Variants of a nanobody against a DUF1566 domain-containing protein

Target, a DUF1566 domain-containing protein from Burkholderiales: MQQVQIPPLAEGEVYVCSVGDRRGELTHLILLPGDNERASQPDQQKWAEEIKGGDLPTLAEHALMREHCPEEFKDAVYWSKRNDGDGFAWSTDFGSGIQYCDDEDDNFRARRVRRFKG
Starting nanobody, numbered sequentially like the target: QVQLVESGGGLVQAGGSLRLSCVVSGSISNVYSMGWYRQAPGKQRELVAAISDSGSTKYVDSVKGRFTISKDNAKKTVYLQMNSLKPEDTADYFCNLKYKGDPLEMVWGQGTQVTVSS

The two are predicted to dock like this:
């Protein structure tokens, strides 16, 4: 049985899972420490990028984290990386699991991730 | 405890009109955004229209010119006037309020079905 190679984790980081694409390439999803106070989606994106390699999660990554590490999130709405560029962006309600398109200027929480190929 | 009650949904032929109403039981003093969202079978819930506490409005492109959001703060009611309805407008429509500050972040209604027949 082949074992997945996981990068060393810094203090407070949480390994979420590894996702293979159609070519068999794995991406490892790492949840970074911090749960930011409510702000607009663009401000949360800037906050996420303050850590090298940091980024907001995709909607799919939110679903994976809600499945694998729900304890790492509050019962609240969190901004995702998806911004359509027309004043709308997407979020996940971690209490219900509902994902929806909203005004990018709405104030929601965020957590940030980093991704590692390998 | 805040509750939202939607009404005005139903079956309508293409080209027709409906007016949705959402009555709020509870305080609206800390609400910064009131909105209508829709969810068709097999699709994610999406913002249709929003109105801020100052009266500024925002619409998704597919409904601009056809739908009008409005509010009556004295009646604690949010409206969605839907004109020139199309079959692709068929969905469950949900009212939503977003609040400033903690702990209350947002509240959803239970929804009202709109079905547009060709």
């Amino acid at each position: 049985m082949q074992q997945v190679q996981i990068p060393p984790l810094a203090e407070g980081e949480v390994y979420v899972c590894s996702v293979g694409d159609r070519r068999g390439e794995l991406t490892h999803l790492i949840l970074l420490p911090g749960d930011n106070e409510r702000a607009s989606q663009p401000d949360q994106q800037k906050w996420a990028e303050e850590i090298k390699g940091g980024d907001l999660p995709t909607l799919a990554e939110h679903a994976l984290m809600r499945e694998h590490c729900p304890e790492e999130f509050k019962d609240a709405v969190y901004w995702s990386k998806r911004n359509d560029g027309d004043g709308f962006a997407w979020s996940t309600d971690f209490g219900s699991g509902i994902q929806y398109c909203d005004d990018e200027d709405d104030n929601f929480r965020a957590r940030r991730v980093r991704r590692f190929k390998g | 405890q805040v509750q939202l009650v939607e009404s005005g949904g139903g079956l309508v032929q293409a080209g027709g009109s409906l007016r949705l109403s959402c009555v709020v039981s509870g305080s609206i003093s800390n609400v910064y955004s009131m909105g209508w969202y829709r969810q068709a079978p097999g699709k994610q819930r999406e913002l249709v229209a929003a109105i801020s506490d100052s009266g500024s409005t925002k619409y998704v492109d597919s409904v601009k010119g056809r739908f009008t959001i409005s509010k009556d703060n004295a009646k604690k009611t949010v409206y969605l006037q839907m004109n020139s309805l199309k079959p692709e407008d068929t969905a469950d429509y949900f009212c939503n309020l977003k609040y400033k500050g903690d702990p209350l972040e947002m509240v959803w209604g239970q929804g009202t079905q709109v079905t547009v027949s060709s």

All structures and binding effects described here are computed rather than measured, so experiments may show something different.

1. The first variant carries a single CDR2 mutation, K58Y. It is predicted to bind far more weakly than the starting design, which remains the current lead. In that design K58 forms a salt bridge with target D103, hydrogen-bonds to the backbone of target G87 and lies against target F88. With Y58 the model gives no reliable placement of the complex, so no new contacts can be read. Tyrosine lacks lysine's positive charge, which probably matters beside an acidic residue.

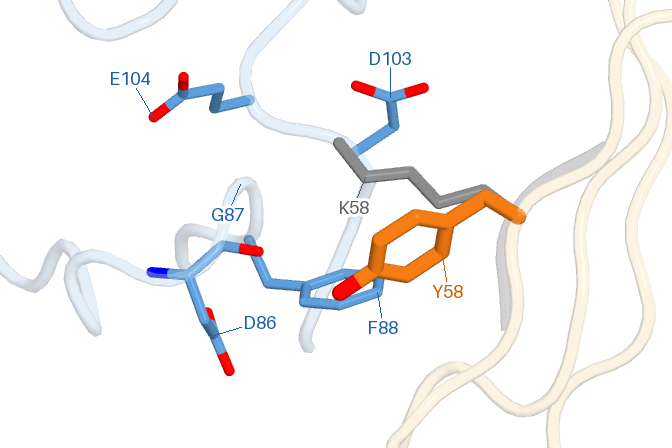
Close-up of K58Y, laid onto the earlier design's pose, with the old side chain in gray, the new one in orange and target residues D86, G87, F88, D103 and E104 in blue. Each close-up shows one of several predicted models, with close polar atoms joined by dashes; some don't hold up in repeat predictions, and the text doesn't count them.

2. The second variant combines Y32Q in CDR1 with A50N in CDR2. Predicted affinity rises by a large margin, and this variant becomes the current lead. Y32 lies against target D106 and hydrogen-bonds to the backbone of target N107; Q32 keeps that hydrogen bond and rests on N107 instead. A50 has no lasting contact, whereas N50 hydrogen-bonds to target D103 and D106. Nearby, S33 gains a hydrogen bond to target D106 and K58 a salt bridge with target D105. Added polar contacts with the acidic surface may contribute, but the two mutations are not separated.

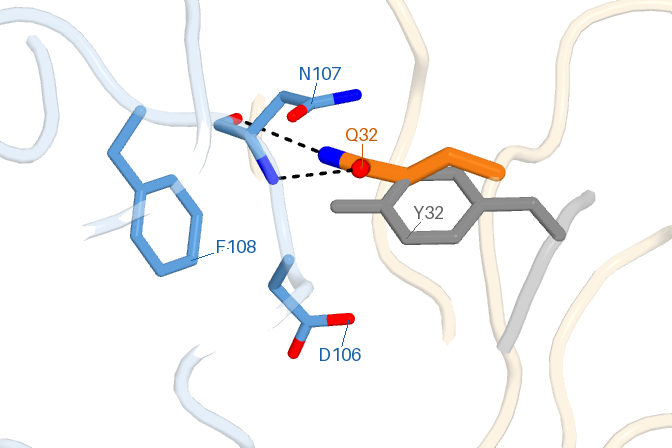
Close-up of Y32Q with target residues D106, N107 and F108.

3. M106R changes one CDR3 residue of the current lead. The variant is predicted to bind more tightly, and R106 is carried forward. M106 rests on target F108; R106 turns to target Y100 and forms a salt bridge with target D102. N50 loses its hydrogen bond to target D106 but keeps the one to D103. The likely gain is a positive charge paired with an acidic target residue, which methionine cannot offer.

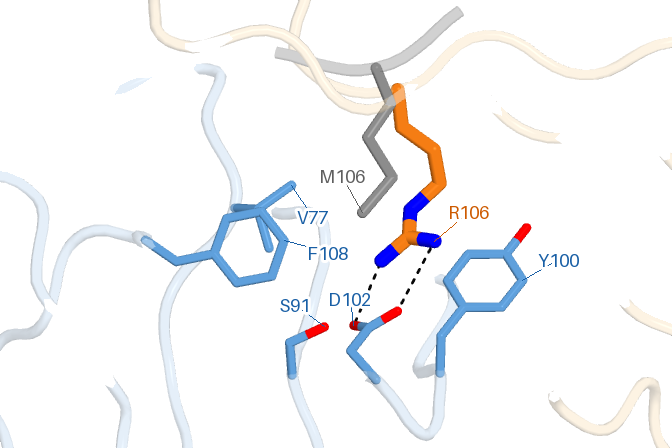
Close-up of M106R with target residues V77, S91, Y100, D102 and F108.

4. N50Y places a tyrosine in the middle of the CDR2 contact. Predicted affinity falls steeply, and the current lead keeps N50. The new side chain is not idle: Y50 touches target D103 and D106 and hydrogen-bonds to D106. Elsewhere, however, K98 no longer lies against target D106, and binder E105 loses its salt bridge with target R38 and its hydrogen bond to the backbone of target V77. A plausible reading is that the larger side chain disturbs its surroundings.

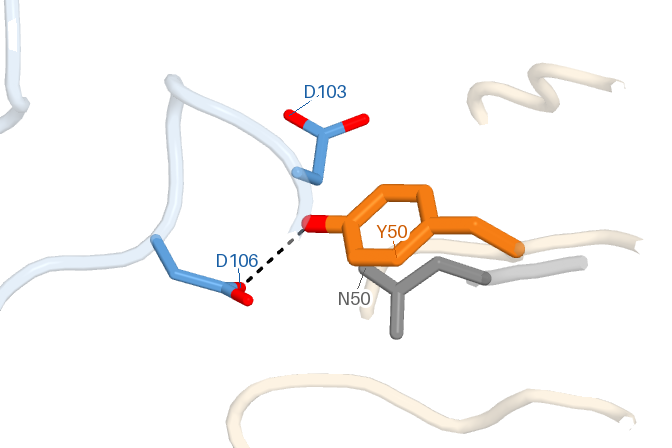
Close-up of N50Y with target residues D103 and D106.

5. S33K in CDR1 is tried together with D102S in CDR3. The variant is predicted to bind much more weakly and is not kept. K33 exchanges a hydrogen bond to target D106 for salt bridges with target D103 and D106, which looks favorable on paper. S102, though, replaces an aspartate that bridges target R38 and R109, leaving only a hydrogen bond from its backbone to R38. The lost negative charge may outweigh the new lysine contacts, although the pair is not separated.

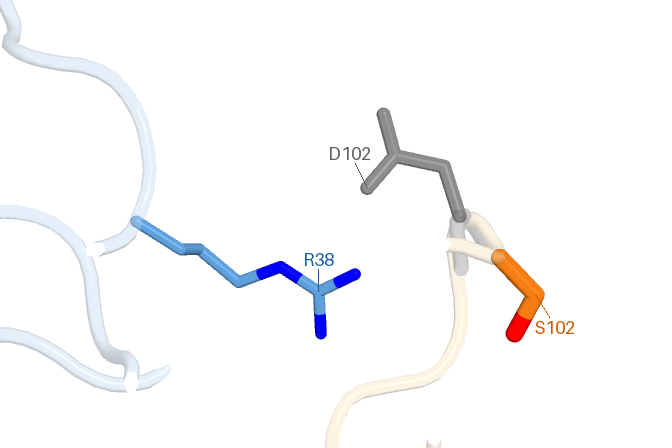
Close-up of D102S, with the old binder laid onto the new pose and target residue R38 shown.

6. Four mutations enter together: Y59F in CDR2 and K100I, L104E and E105D in CDR3. Predicted affinity is higher, and all four pass into the current lead. F59 grazes target F88 as Y59 did, I100 remains at the margin near target R38 and N107, and E104 has no lasting contact. D105, one carbon shorter than glutamate, keeps the salt bridge with target R38 and the hydrogen bond to the backbone of target V77, while exchanging contact with A76 for F108. R106 also gains a hydrogen bond to target S91. The contacts do not show which mutation matters most.

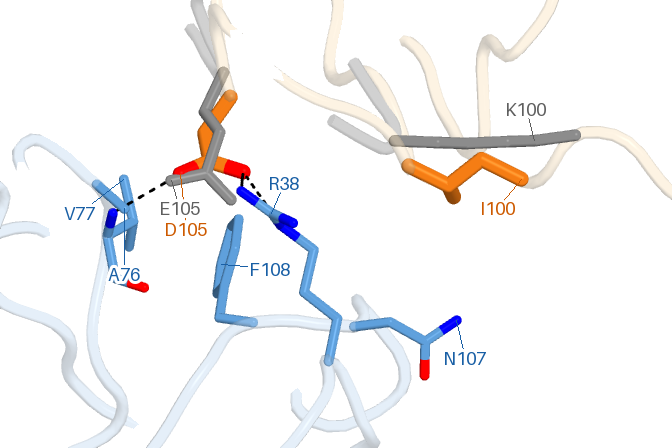
Close-up of E105D and K100I with target residues R38, A76, V77, N107 and F108.

7. F59V and D105N are combined next. This variant is predicted to bind more weakly than the current lead, which stands. V59 touches target F88 as lightly as F59 does. N105 loses every contact that binder D105 makes with target R38, V77 and F108. The neighboring E104 picks up a salt bridge with R38 and touches target A76, yet this apparently does not make up for the loss. Asparagine has no negative charge to offer R38, a likely but unisolated cause.

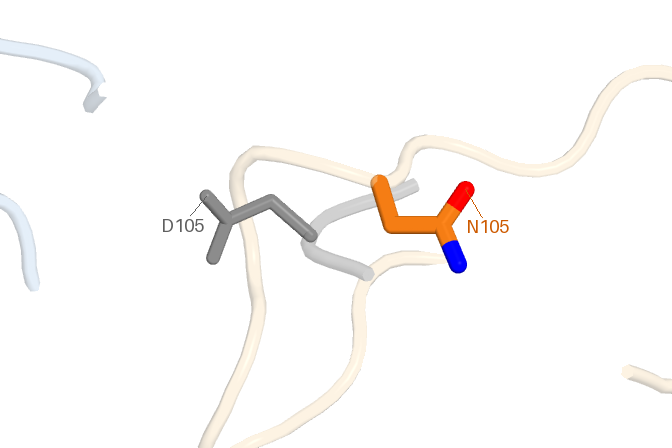
Close-up of D105N, with the old binder laid onto the new pose and no target residue close enough to be drawn.

8. In CDR3, G101T is paired with D105Y. Predicted affinity drops greatly, so neither mutation is retained. T101 grazes target R38 much as G101 does, but Y105 makes no lasting contact. E104 again forms a salt bridge with R38 and reaches target A76. As with asparagine, the replacement at 105 is uncharged, and tyrosine is also much bulkier; either feature could contribute.

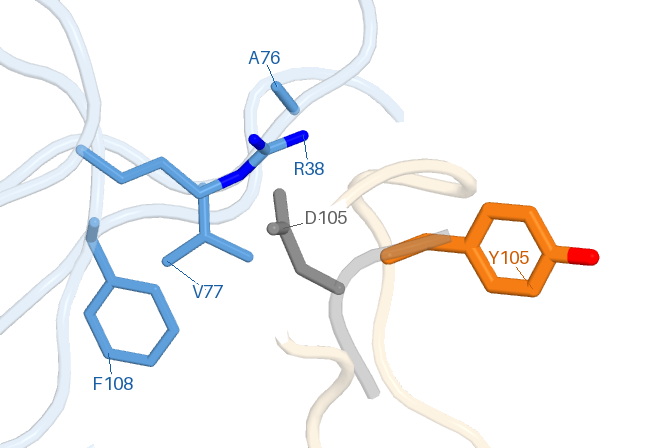
Close-up of D105Y with target residues R38, A76, V77 and F108.

9. K58H in CDR2 comes with P103V in CDR3. The variant is predicted to bind more weakly, and the current lead does not change. H58 still touches target F88 and D103 and hydrogen-bonds to D103, but the salt bridges that K58 makes with target D103 and D105 are gone, as is its hydrogen bond to the backbone of G87. V103 gives up only a slight touch on target D75. Histidine is mostly uncharged near neutral pH, so weaker charge pairing is a reasonable explanation.

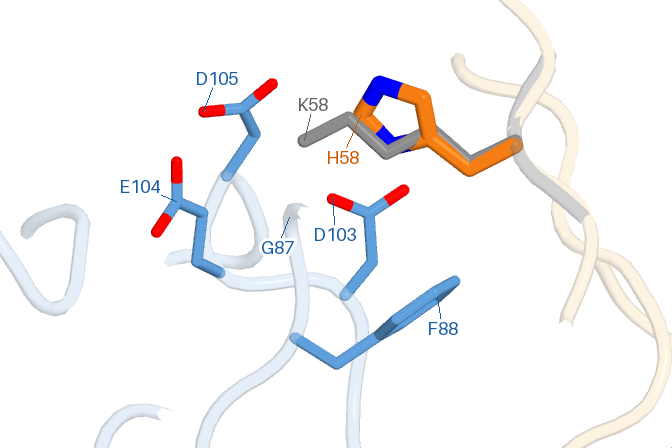
Close-up of K58H with target residues G87, F88, D103, E104 and D105.

10. The next set is S29P and Q32D in CDR1 with N50A and F59Y in CDR2. Predicted affinity is far lower, and the set is dropped. D32 still hydrogen-bonds to target N107 but brings a negative charge close to target D106, where repulsion is likely. A50 loses the contacts N50 makes with target D103. P29 makes no lasting contact, and Y59 grazes F88 as before. The mutations are not separated, so repulsion is only one candidate cause.

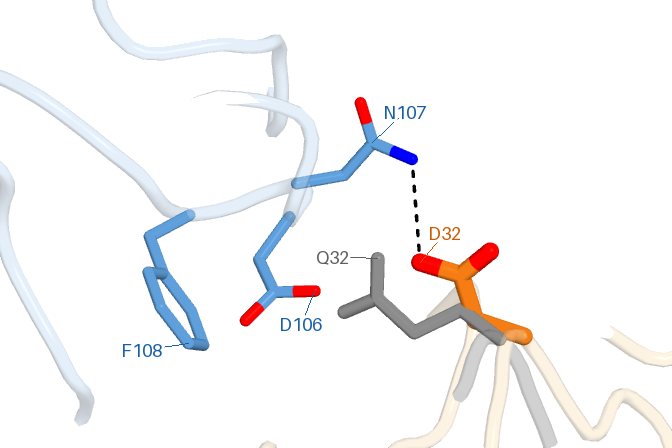
Close-up of Q32D with target residues D106, N107 and F108.

11. K58S and F59Y in CDR2 join D102L and D105S in CDR3. Together they are predicted to weaken binding severely, and the current lead holds. S58 keeps a hydrogen bond to target D103 but no salt bridge. L102 merely skims target R38, K74, A76 and R109, and S105 touches only target V77. Three charged side chains are lost at once, which probably hurts, though their shares cannot be divided.

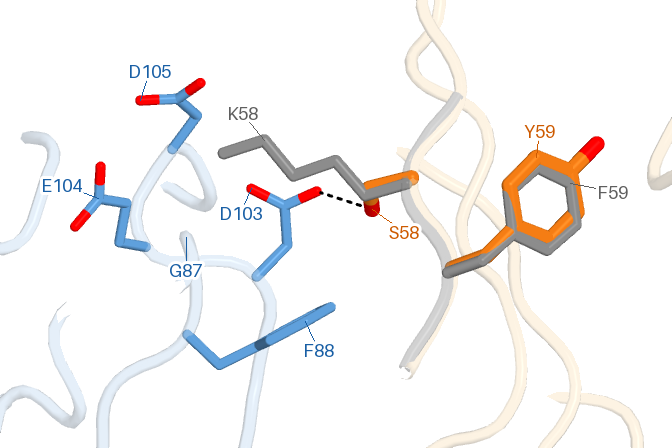
Close-up of K58S and F59Y with target residues G87, F88, D103, E104 and D105.

12. S33T in CDR1 is combined with D102S in CDR3. Much weaker binding is predicted, and the lead retains both original residues. T33 preserves the hydrogen bond to target D106. S102 only brushes target R38, with which binder D102 forms a salt bridge. Loss of that negative charge is the likelier problem, though not a proven one, since S33T is present too.

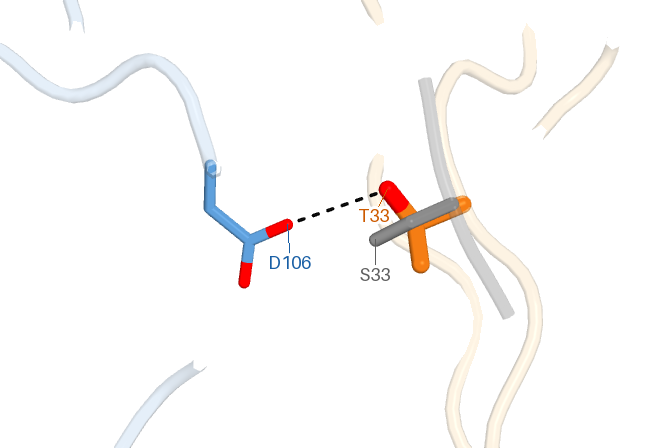
Close-up of S33T with target residue D106.

13. F59Y in CDR2 is joined by G101R, D102E and D105G in CDR3. Predicted affinity is essentially unchanged, and the current lead is kept. G105 loses the salt bridge with target R38 and barely meets V77. E102 leaves R38 for a salt bridge with target R109 and contact with K74, while the backbones of R101 and I100 hydrogen-bond to R38. These new contacts may offset the loss, with glutamate preserving the negative charge at 102.

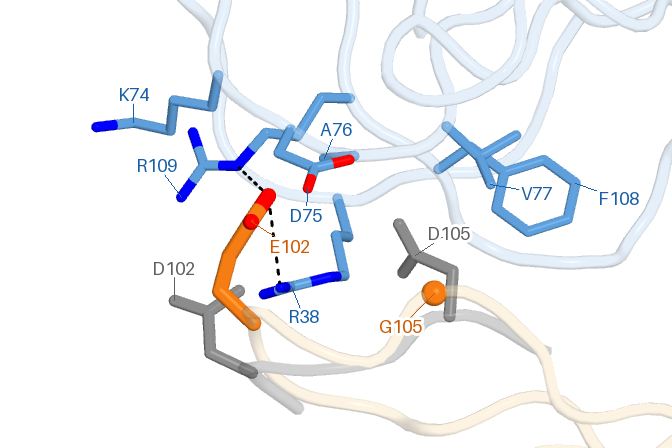
Close-up of D105G and D102E with target residues R38, K74, D75, A76, V77, F108 and R109.

14. N50G and K58H in CDR2 are tried with K98R and R106V in CDR3. The variant is predicted to bind far more weakly and is set aside. In the lead, K58, K98 and R106 all form salt bridges with acidic target residues. The model offers no trustworthy pose for the variant, so its contacts cannot explain the result. Reduced positive charge at 58 and 106 is a possible cause.

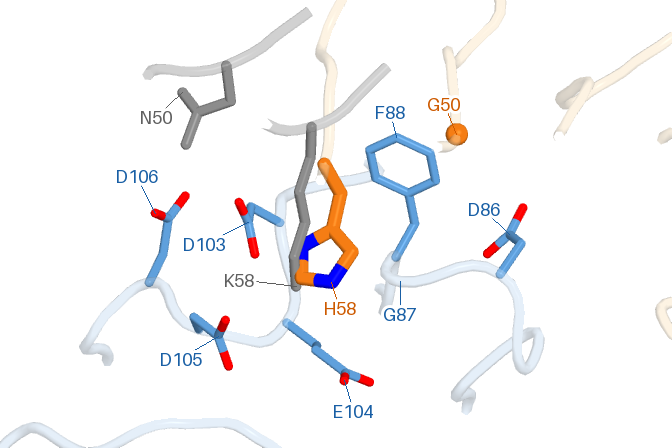
Close-up of K58H and N50G with target residues D86, G87, F88, D103, E104, D105 and D106.

15. K58R and F59K in CDR2 accompany D105G and R106K in CDR3. Predicted affinity falls heavily, leaving the lead as it was. Positions 58 and 106 keep their positive charge, while D105G removes the partner of target R38. Again no dependable pose emerges, and the contacts do not reveal which mutation is responsible.

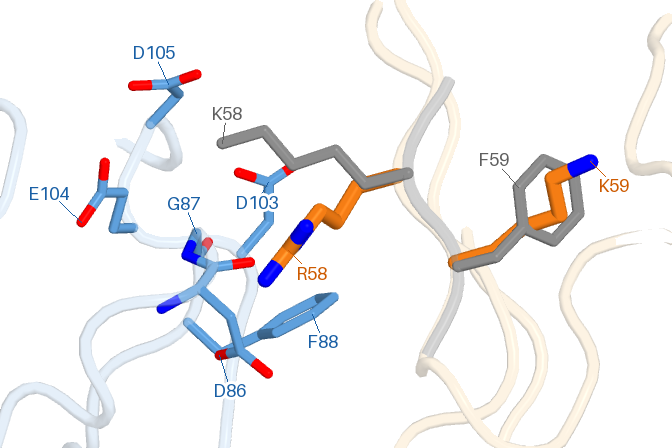
Close-up of K58R and F59K, laid onto the earlier design's pose, with target residues D86, G87, F88, D103, E104 and D105.

16. Two CDR3 mutations, I100F and R106K, are made together. The variant is predicted to bind more weakly, so I100 and R106 stay. F100 grazes target R38 and N107 just as I100 does. K106 keeps the salt bridge with target D102 but gives up the hydrogen bond to S91 and the contact with Y100, touching V77 and F108 instead. K98 also loses its salt bridge with target D102. Charge alone may therefore not replace all that arginine does here.

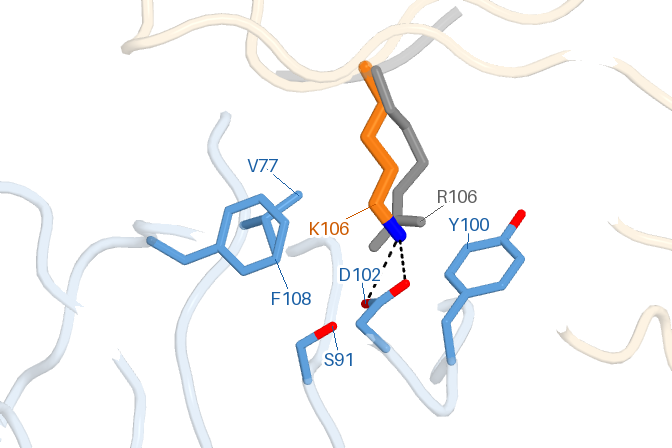
Close-up of R106K with target residues V77, S91, Y100, D102 and F108.

17. N50V is a lone CDR2 mutation. No clear change in affinity is predicted, and N50 remains in the lead. V50 still rests against target D103 but cannot hydrogen-bond to it through its nonpolar side chain. Y37 gains a hydrogen bond to the backbone of target C101, and L47 shifts from target D102 to C101, which may balance the loss.

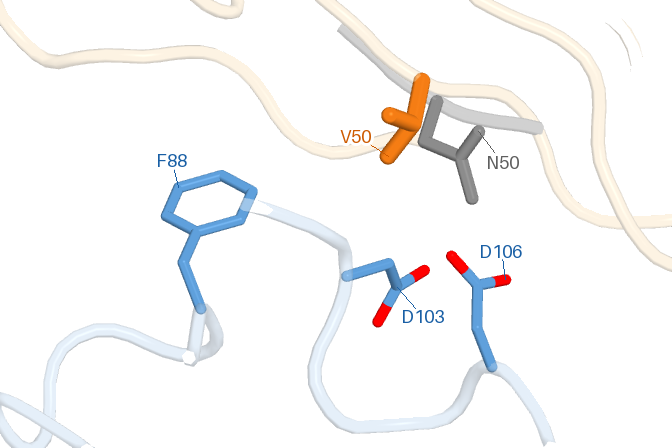
Close-up of N50V with target residues F88, D103 and D106.

18. F59R, also alone in CDR2, has about the same predicted affinity as the current lead and does not replace it. Like F59, R59 only skims target F88. K98 loses its salt bridge with target D102, without a clear predicted cost. The small contact at 59 probably explains why the mutation matters little.

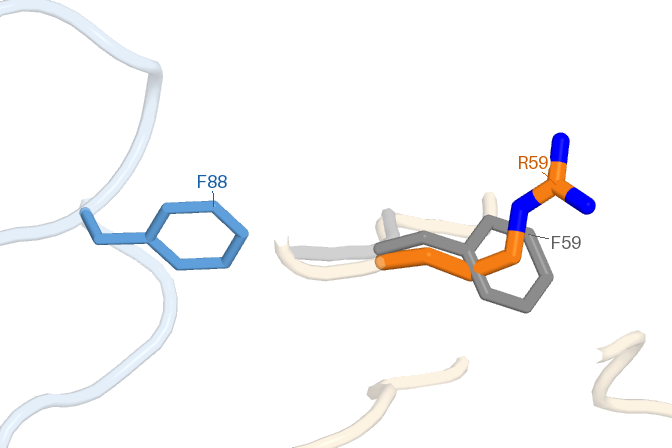
Close-up of F59R with target residue F88.

19. The last variant joins S33Y in CDR1, N50T and F59S in CDR2, and I100A in CDR3. It is predicted to bind far more weakly, and the lead is retained. The binder shifts on the target. Y33 lies against target D103 but loses the hydrogen bond to D106, T50 only grazes F88, and S59 and A100 make no lasting contact. Q32 loses its contacts with target D106 and N107. The larger residue at 33 may contribute to the shift, but the mutations are not separated.

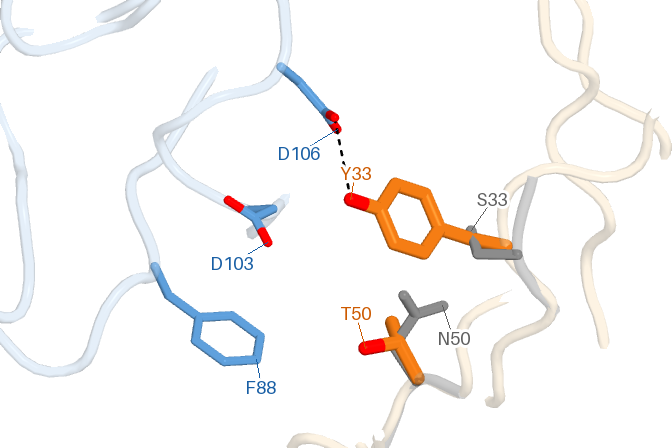
Close-up of S33Y and N50T, with the old binder laid onto the new pose and target residues F88, D103 and D106 shown.

The overall best is the variant from paragraph 6, predicted to bind far more tightly than the starting design. It carries Y32Q, A50N, Y59F, K100I, L104E, E105D and M106R.

Final design: QVQLVESGGGLVQAGGSLRLSCVVSGSISNVQSMGWYRQAPGKQRELVANISDSGSTKFVDSVKGRFTISKDNAKKTVYLQMNSLKPEDTADYFCNLKYIGDPEDRVWGQGTQVTVSS

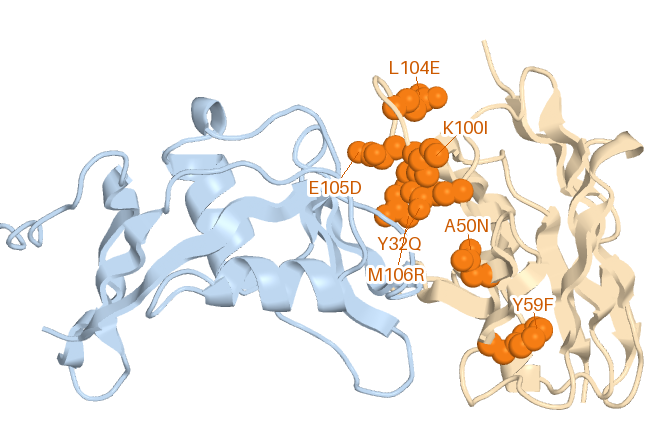
The whole final complex, with the target in pale blue, the binder in pale orange and the side chains that differ from the start as orange spheres.

What this target wants from a binder

The predictions favor positive side chains facing the target's acidic stretch, D102 to D106. Lysine at binder position 58 has the firmest support: tyrosine alone is costly, and every combination that replaces K58 also ranks lower. Arginine at 106 improves on methionine and pairs with target D102; lysine there does less well, though only in company with other mutations. K98 makes similar salt bridges, but its own contribution is not isolated.

Around target R38 the need reverses. A negative side chain at binder position 102 is favored, since serine and leucine appear only in much weaker variants while glutamate is tolerated in one combination. Aspartate at 105 serves the same region, but glycine in that same combination shows that it is not always essential.

At position 32, an uncharged polar glutamine suits the edge near target D106 and N107, and a negative charge is best avoided. Position 50 accepts asparagine or valine, but not tyrosine. S33 is best left alone on present evidence, although its replacements were never tested singly. Position 59 lies at the margin and tolerates even arginine. Beneath these polar contacts, L47 and V60 meet target F88, and W108 meets target Y100, giving the modelled interface a nonpolar and aromatic base worth preserving.